Designing a minibinder for a bacterial regulator

The target is a putative transcriptional regulator from bacteria. Its site is a helical surface where a hydrophobic patch lies among charged and polar side chains.

Target sequence: MARVKEFDRDEALDAAIVTFAAHGFAGTSTETLLEAMGIGRQSMYDTFGDKRQLYLAALRKYGSDSVSEILALLDRATSPLAGMEAVLRDFARNPRRLGMSSCLGVSSICEFGRSDRDIAAINDEFGKLLEHAFETRARAAIEAGEVDETLNAREVAHYLSTTLCGMKVAAEGGASSAQLAGVVRMTLRSLAR

Starting binder, 63 residues: RREEIFDLIKKLYPDLSEEDAEEILEDLIKNLGVDDDDDDFSEDDLIIYIKFFAYLFKKKKKR

Computed backbone of the complex, before any changes:
Amino acid sequence: MARVKEFDRDEALDAAIVTFAAHGFAGTSTETLLEAMGIGRQSMYDTFGDKRQLYLAALRKYGSDSVSEILALLDRATSPLAGMEAVLRDFARNPRRLGMSSCLGVSSICEFGRSDRDIAAINDEFGKLLEHAFETRARAAIEAGEVDETLNAREVAHYLSTTLCGMKVAAEGGASSAQLAGVVRMTLRSLAR
Amino acid sequence: RREEIFDLIKKLYPDLSEEDAEEILEDLIKNLGVDDDDDDFSEDDLIIYIKFFAYLFKKKKKR
């Protein structure tokens, strides 16, 4: 009797994230998912449920990982402004990370909009987290005199979140690291003075 | 307000030590400013944020 191999749930979800990001929910077959994840059909069902439940789990992991990465960049920086810049430049430097062709968060919004309650709720959760994290840094940057004192911290946070989303879409459309760096320079110029 | 958020963390995660709950609270304040008067955080949003930072705390300890 062959021994059933234990699989790493996070590694399987990472493979699902890449697959869904490349093809969308509707464009990804269960067979493609099982191959990418390296697991059997029964293992997928028992651990994650059906394709929709797997998509929700993948989207949630993607959102958690993305926000965690951004928080780490913000924390590591020498100043609030440097932190916000580092987030944008980190993406601009390597817009097509190995194993990922697009942002699952953006992909889910484009495919579903507000039509799926659970997908919308996941995107809202991580969107609010990101925006509050940027707002905290924007407020600190204004108080420290790093940026134009007349700016509204919440508007800056929304602007940065939207700009990052736009950069992800542009990268999917073929924008180079140099083009994305140009977006970062214009963004930083908009905060100056 | 800080005390209210700490109590909510302990309610959601009663098995956490007070030290671990305090660390989660400090991460919430540092990253989201949940103790600021100029931010309007609903209890539902706070629960979501607490769960997120508890998840990050757990991953950090697992390392």

All structures and binding changes here come from computation, not experiment. Each round makes replacements in the parent, the best binder so far. At the outset, the binder meets the target through helix 2, helix 3 and the loop between them.

1. What does D45Y+F53L do in helix 3? Predicted affinity decreases sharply. In the parent, D45 forms a salt bridge with target K128 and F53 rests against target L71. The variant cannot be placed reliably, so losing the charge pair, shrinking the hydrophobic contact or both could be responsible.

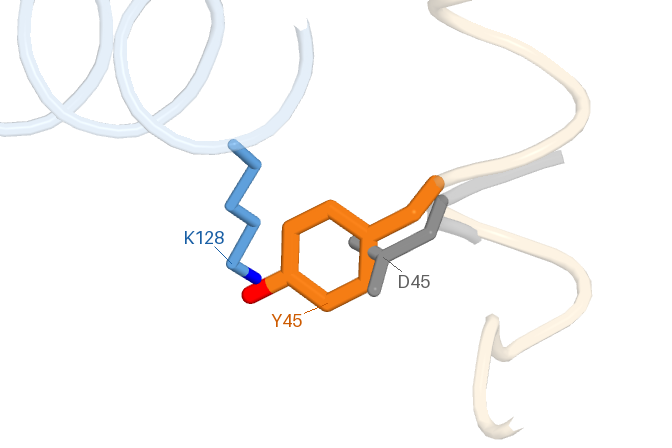
D45Y near target K128, overlaid on the parent's pose, with the old side chain gray, the new one orange and target residues blue. Each close-up shows one of several predicted models, with close polar atoms joined by dashes; the discussion ignores those that don't recur across predictions.

2. Can leucines stand in for helix 3 aromatics in F52L+Y55L? The modelled interaction gets weaker, and the pose becomes uncertain. F52 had nestled among target S64, V67, F126 and L129, while Y55 only grazed the surface, making the lost phenylalanine ring the likelier cause.

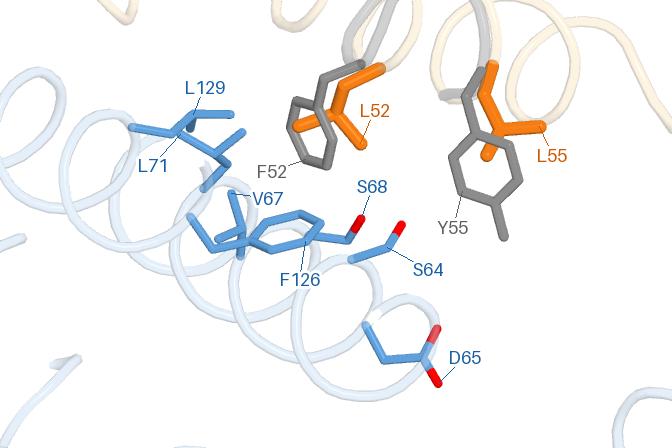
F52L+Y55L with target S64, D65, V67, F126 and L129.

3. How does Y49L+K59R fare on the same helix? It is disfavored by the calculation, with no dependable pose. Y49 lay against target K128, L129 and H132 and hydrogen-bonded to that histidine, which a leucine side chain cannot do. K59 was peripheral and keeps its charge as arginine, so it probably matters less.

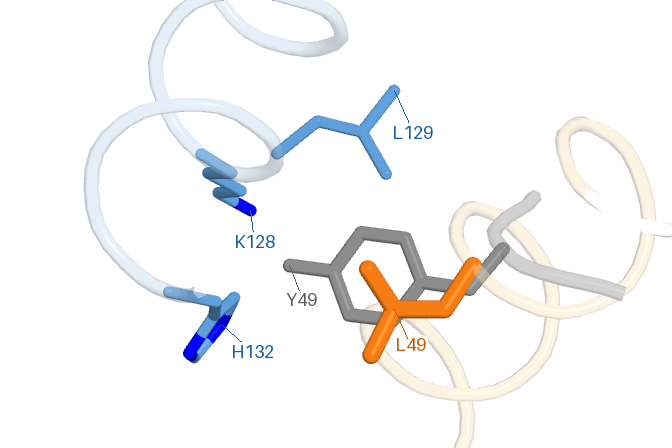
Y49L beside target K128, L129 and H132.

4. What follows from K30M+L56I? Predicted binding is about the same, and the parent stays. In helix 2, methionine gives up the salt bridge to target D75, suggesting that this pair is dispensable. In helix 3, position 56 only brushes the target with either side chain.

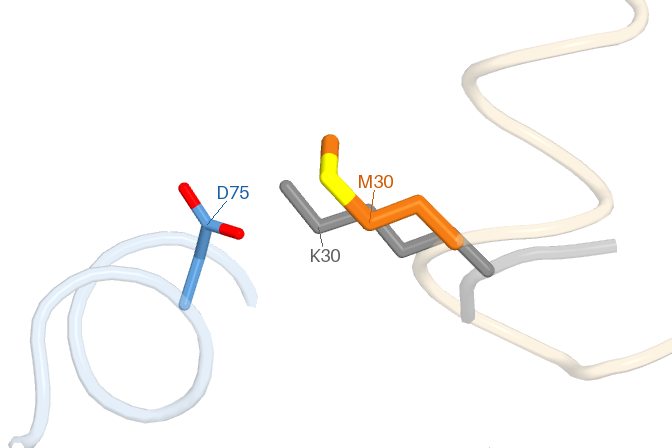
K30M beside target D75.

5. What happens when K30E+L32D puts acids on helix 2? Predicted binding is much weaker, and no reliable pose emerges. Glutamate would face target D75 with a like charge, while aspartate would bring a charge where leucine lay against target L129, H132 and A133. Either could be costly.

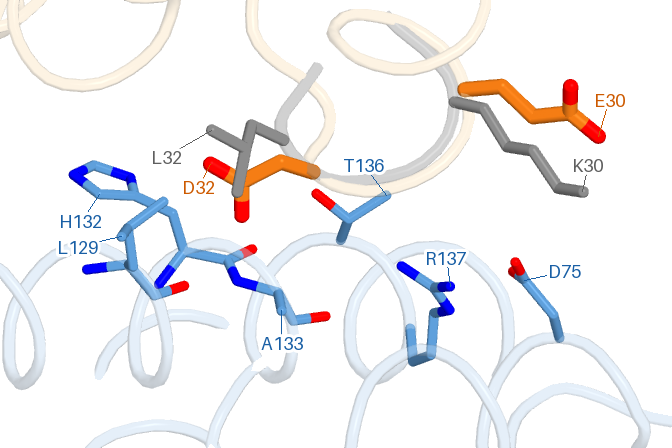
K30E+L32D on the parent's pose, with target D75, L129, H132 and A133.

6. What is the effect of L32Y+D38R? Predicted affinity hardly moves, so neither replacement is kept. Y32 retains leucine's contacts, reaches target L71 and hydrogen-bonds to target L129 and H132. In the loop, R38 pairs with target E143. However, binder Y49 loses its hydrogen bond to target H132, which may offset these additions.

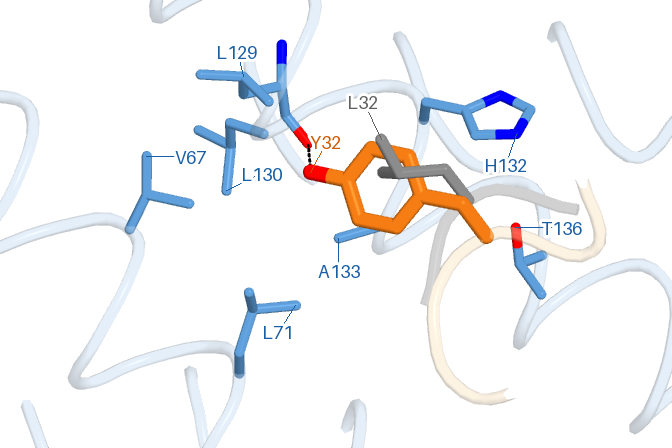
L32Y among target L71, L129, H132 and A133.

7. How does D39I+I48N compare? Predicted affinity increases, and this variant becomes the parent. Loop residue D39 sat near target E135, acid against acid, whereas isoleucine touches that area lightly and carries no charge. Position 48 in helix 3 still contacts target E125, now with a polar side chain. Relieved repulsion is a plausible reason, though either replacement may contribute.

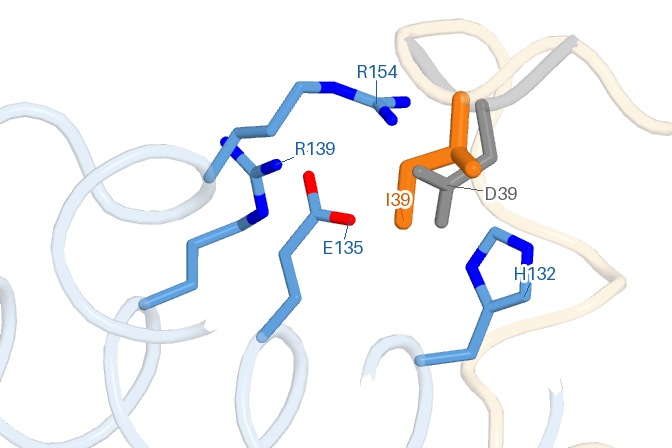
D39I near target H132, E135, R139 and R154.

8. What comes of I39T+F53W? The calculation disfavors it. T39 skims target E135 and R139 much as isoleucine did, but no longer target H132. W53 keeps the contact with target L71 and extends to L129. These contacts do not readily explain the decline.

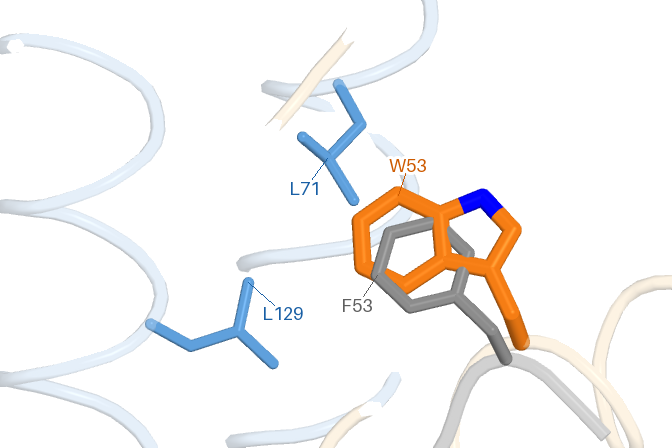
F53W with target L71 and L129.

9. Does L32V+I39M shift the balance? The modelled interaction is essentially unchanged, and the parent is retained. The smaller V32 keeps target H132 but loses L129 and A133, while M39 settles against target H132 and E135. Nearby backbone hydrogen bonds also rearrange, so gains and losses may cancel.

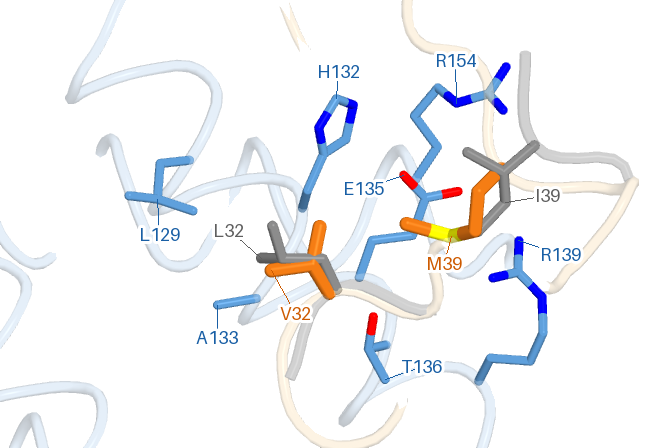
L32V+I39M with target L129, H132, A133 and E135.

10. What about L32S+F53M? Predicted affinity decreases steeply, leaving the binder's placement unresolved. Serine offers little nonpolar surface to target L129, H132 and A133, and flexible methionine replaces the ring against target L71. Thinning the hydrophobic contact on both helices probably accounts for the result.

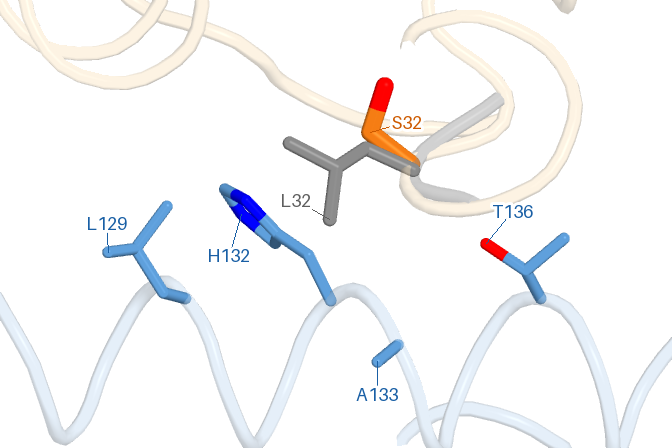
L32S beside target L129, H132, A133 and T136.

11. Where does D40E+Y49H lead? Predicted binding is stronger, and both replacements are carried forward. D40 had no lasting contact from the loop, but the longer E40 makes a salt bridge with target R154 and a backbone hydrogen bond to target H132. H49 preserves tyrosine's contacts with target K128, L129 and H132, including the hydrogen bond. This round cannot divide the credit.

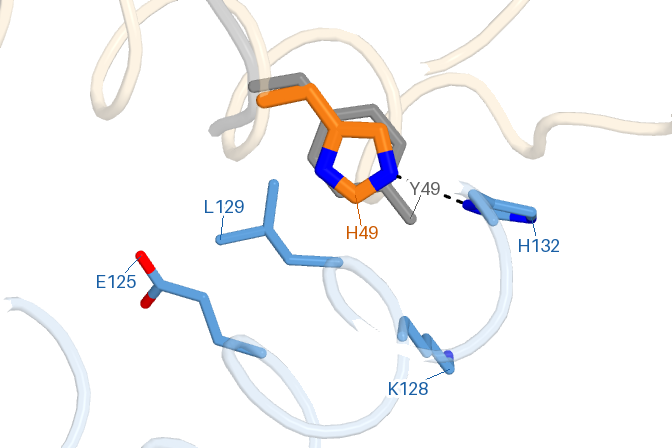
Y49H with target E125, K128, L129 and H132.

12. How does helix 3 respond to D45W+H49E? The modelled interaction gets far weaker, with no trustworthy pose. Tryptophan removes the salt bridge to target K128 and adds bulk, while glutamate puts a charge where a ring covered target L129. As in round 1, an aromatic at 45 accompanies a large loss, but it is not tested alone.

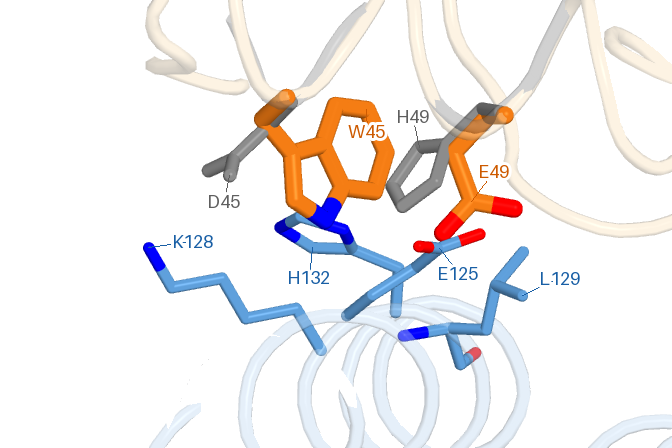
D45W+H49E on the parent's pose, with target K128, L129 and H132.

13. What does N48V+F52Y change? Predicted binding is weaker. V48 still meets target E125, and Y52 keeps the ring's contacts while hydrogen-bonding to the backbone of target S64 and S68. Meanwhile, binder G33 and E40 lose backbone hydrogen bonds to the target. Accommodating the hydroxyl may shift the binder, or valine may suit its acidic neighbor less well.

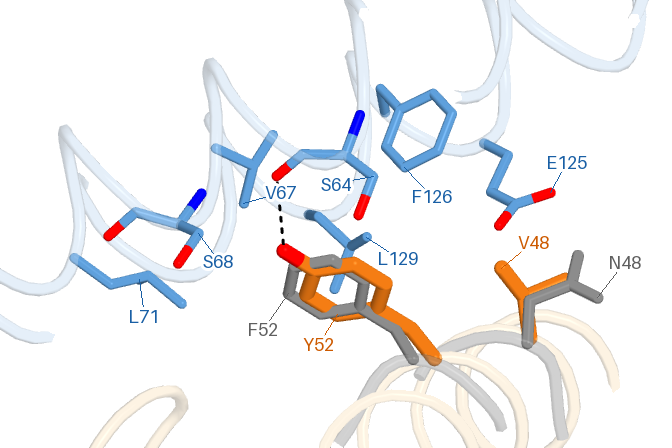
N48V+F52Y with target S64, V67, S68, E125 and F126.

14. What results from F41R+F53L? The pair is strongly disfavored by the calculation, which finds no convincing pose. Loop residue F41 had leaned on target H132, and F53 on target L71. Both rounds containing F53L fare badly, which casts suspicion on it, although swapping the loop's ring for a charge could also hurt.

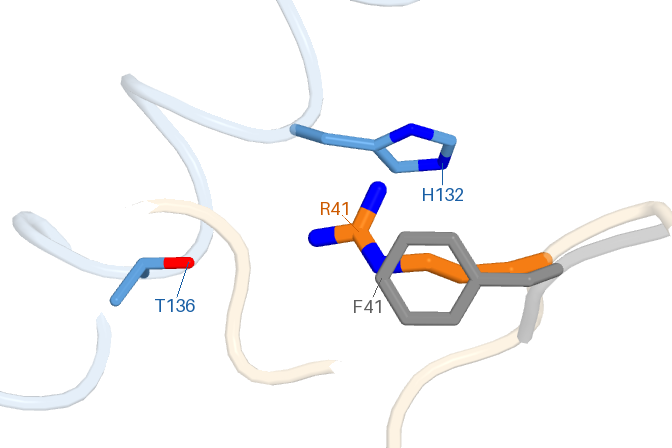
F41R on the parent's pose, near target H132 and T136.

15. How do the aromatics of K30F+L56Y perform? Predicted affinity decreases greatly. Y56 lies against target S68 and L71 and hydrogen-bonds to target D75, whose salt bridge with position 30 disappears. Round 4 tolerated losing that bridge, so other losses may matter more: binder L32 and G33 lose backbone hydrogen bonds to target T136, and binder D36 parts from target R139.

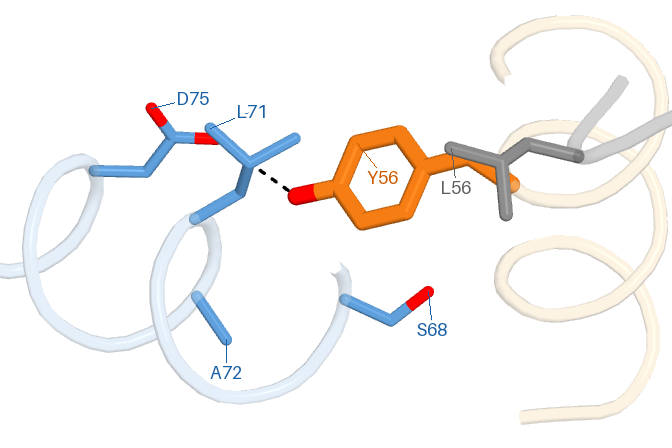
L56Y beside target S68, L71, A72 and D75.

16. Does side-chain length matter in N31Q+E40D? Predicted binding stays level, and the parent remains. In helix 2, Q31 reproduces asparagine's contacts with target L71 and R137. D40 gives up the bonds to target H132 and R154, hinting that they were not the main source of the gain in round 11, unless Q31 compensates.

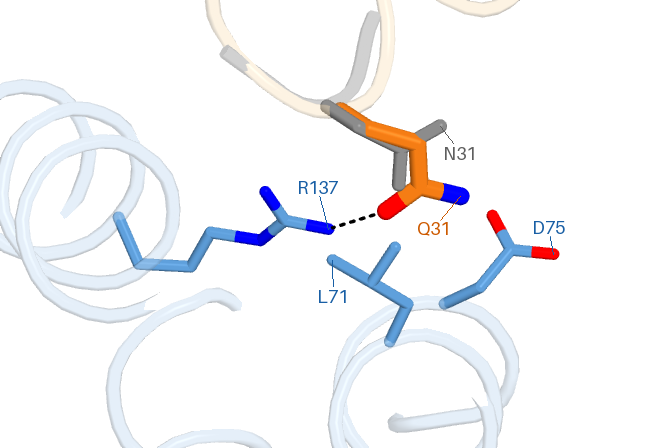
N31Q with target L71, D75 and R137.

17. What does L28M+L32V do in helix 2? The modelled interaction gets stronger, making this the new parent. Position 28 has no persistent target contact before or after, and V32 keeps leucine's contacts with target H132, A133 and T136. Binder D36 and D38 press against target R139, with D38 gaining a salt bridge. The replacements may act indirectly by repositioning the loop, but neither is isolated.

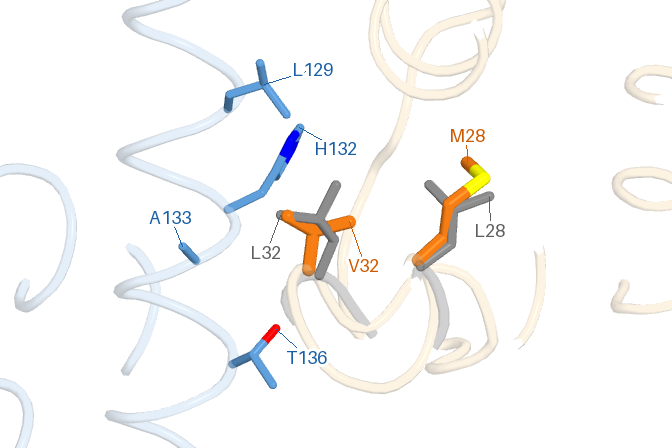
L28M+L32V with target L129, H132, A133 and T136.

18. What does A54V+K62R bring to helix 3? Predicted affinity is about the same, and the pair is not adopted. Neither position engages the target steadily in either version, which is consistent with that outcome.

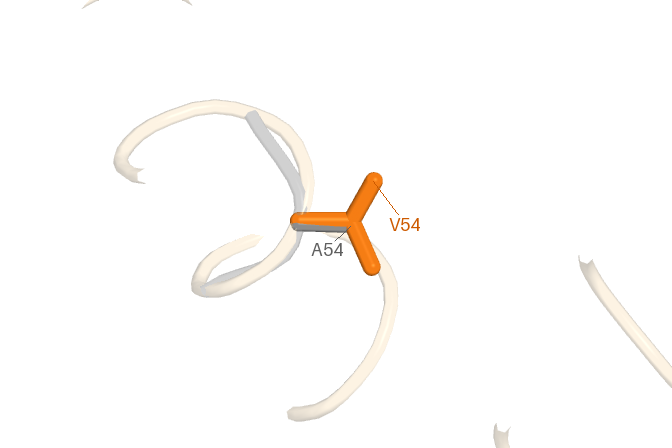
A54V, with no target residue close enough to draw.

The best design is the one from round 17, carrying L28M+L32V+D39I+D40E+I48N+Y49H. Its predicted binding is much stronger than that of the starting binder, and its interface is modelled with confidence.

Final sequence: RREEIFDLIKKLYPDLSEEDAEEILEDMIKNVGVDDDDIEFSEDDLINHIKFFAYLFKKKKKR

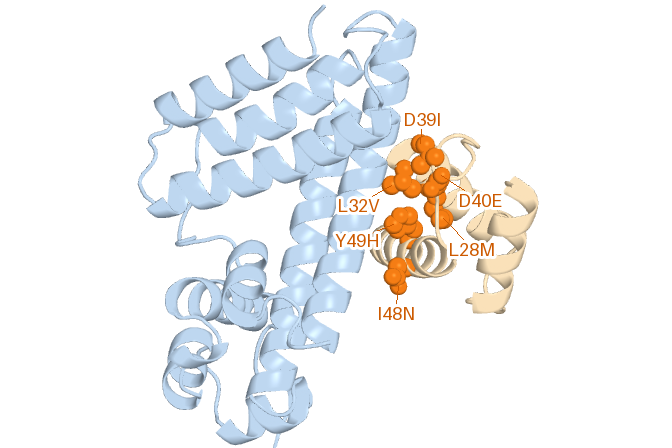
The final complex, with the target pale blue, the binder pale orange and side chains that differ from the start as orange spheres.

For this target, the predictions favor phenylalanines at binder positions 52 and 53, over the patch formed by target V67, L71, F126 and L129. Around target H132, they favor a hydrophobic residue at 32, such as valine or leucine, and a hydrogen-bonding ring at 49, with F41 retained alongside. At the polar rim, the preferred design sets D45 against target K128, D36 and D38 against target R139, uncharged I39 beside target E135, and N48 beside target E125. Backbone hydrogen bonds from binder positions 31 to 33 to target T136 and R137 also appear worth preserving.

The calculation disfavors variants with serine or aspartate at 32, arginine at 41, bulky aromatics at 45, leucine or glutamate at 49, any tested substitute for F52 or F53, or aromatics at 30 and 56 together. Because replacements came in pairs, each preference at a single position remains an inference.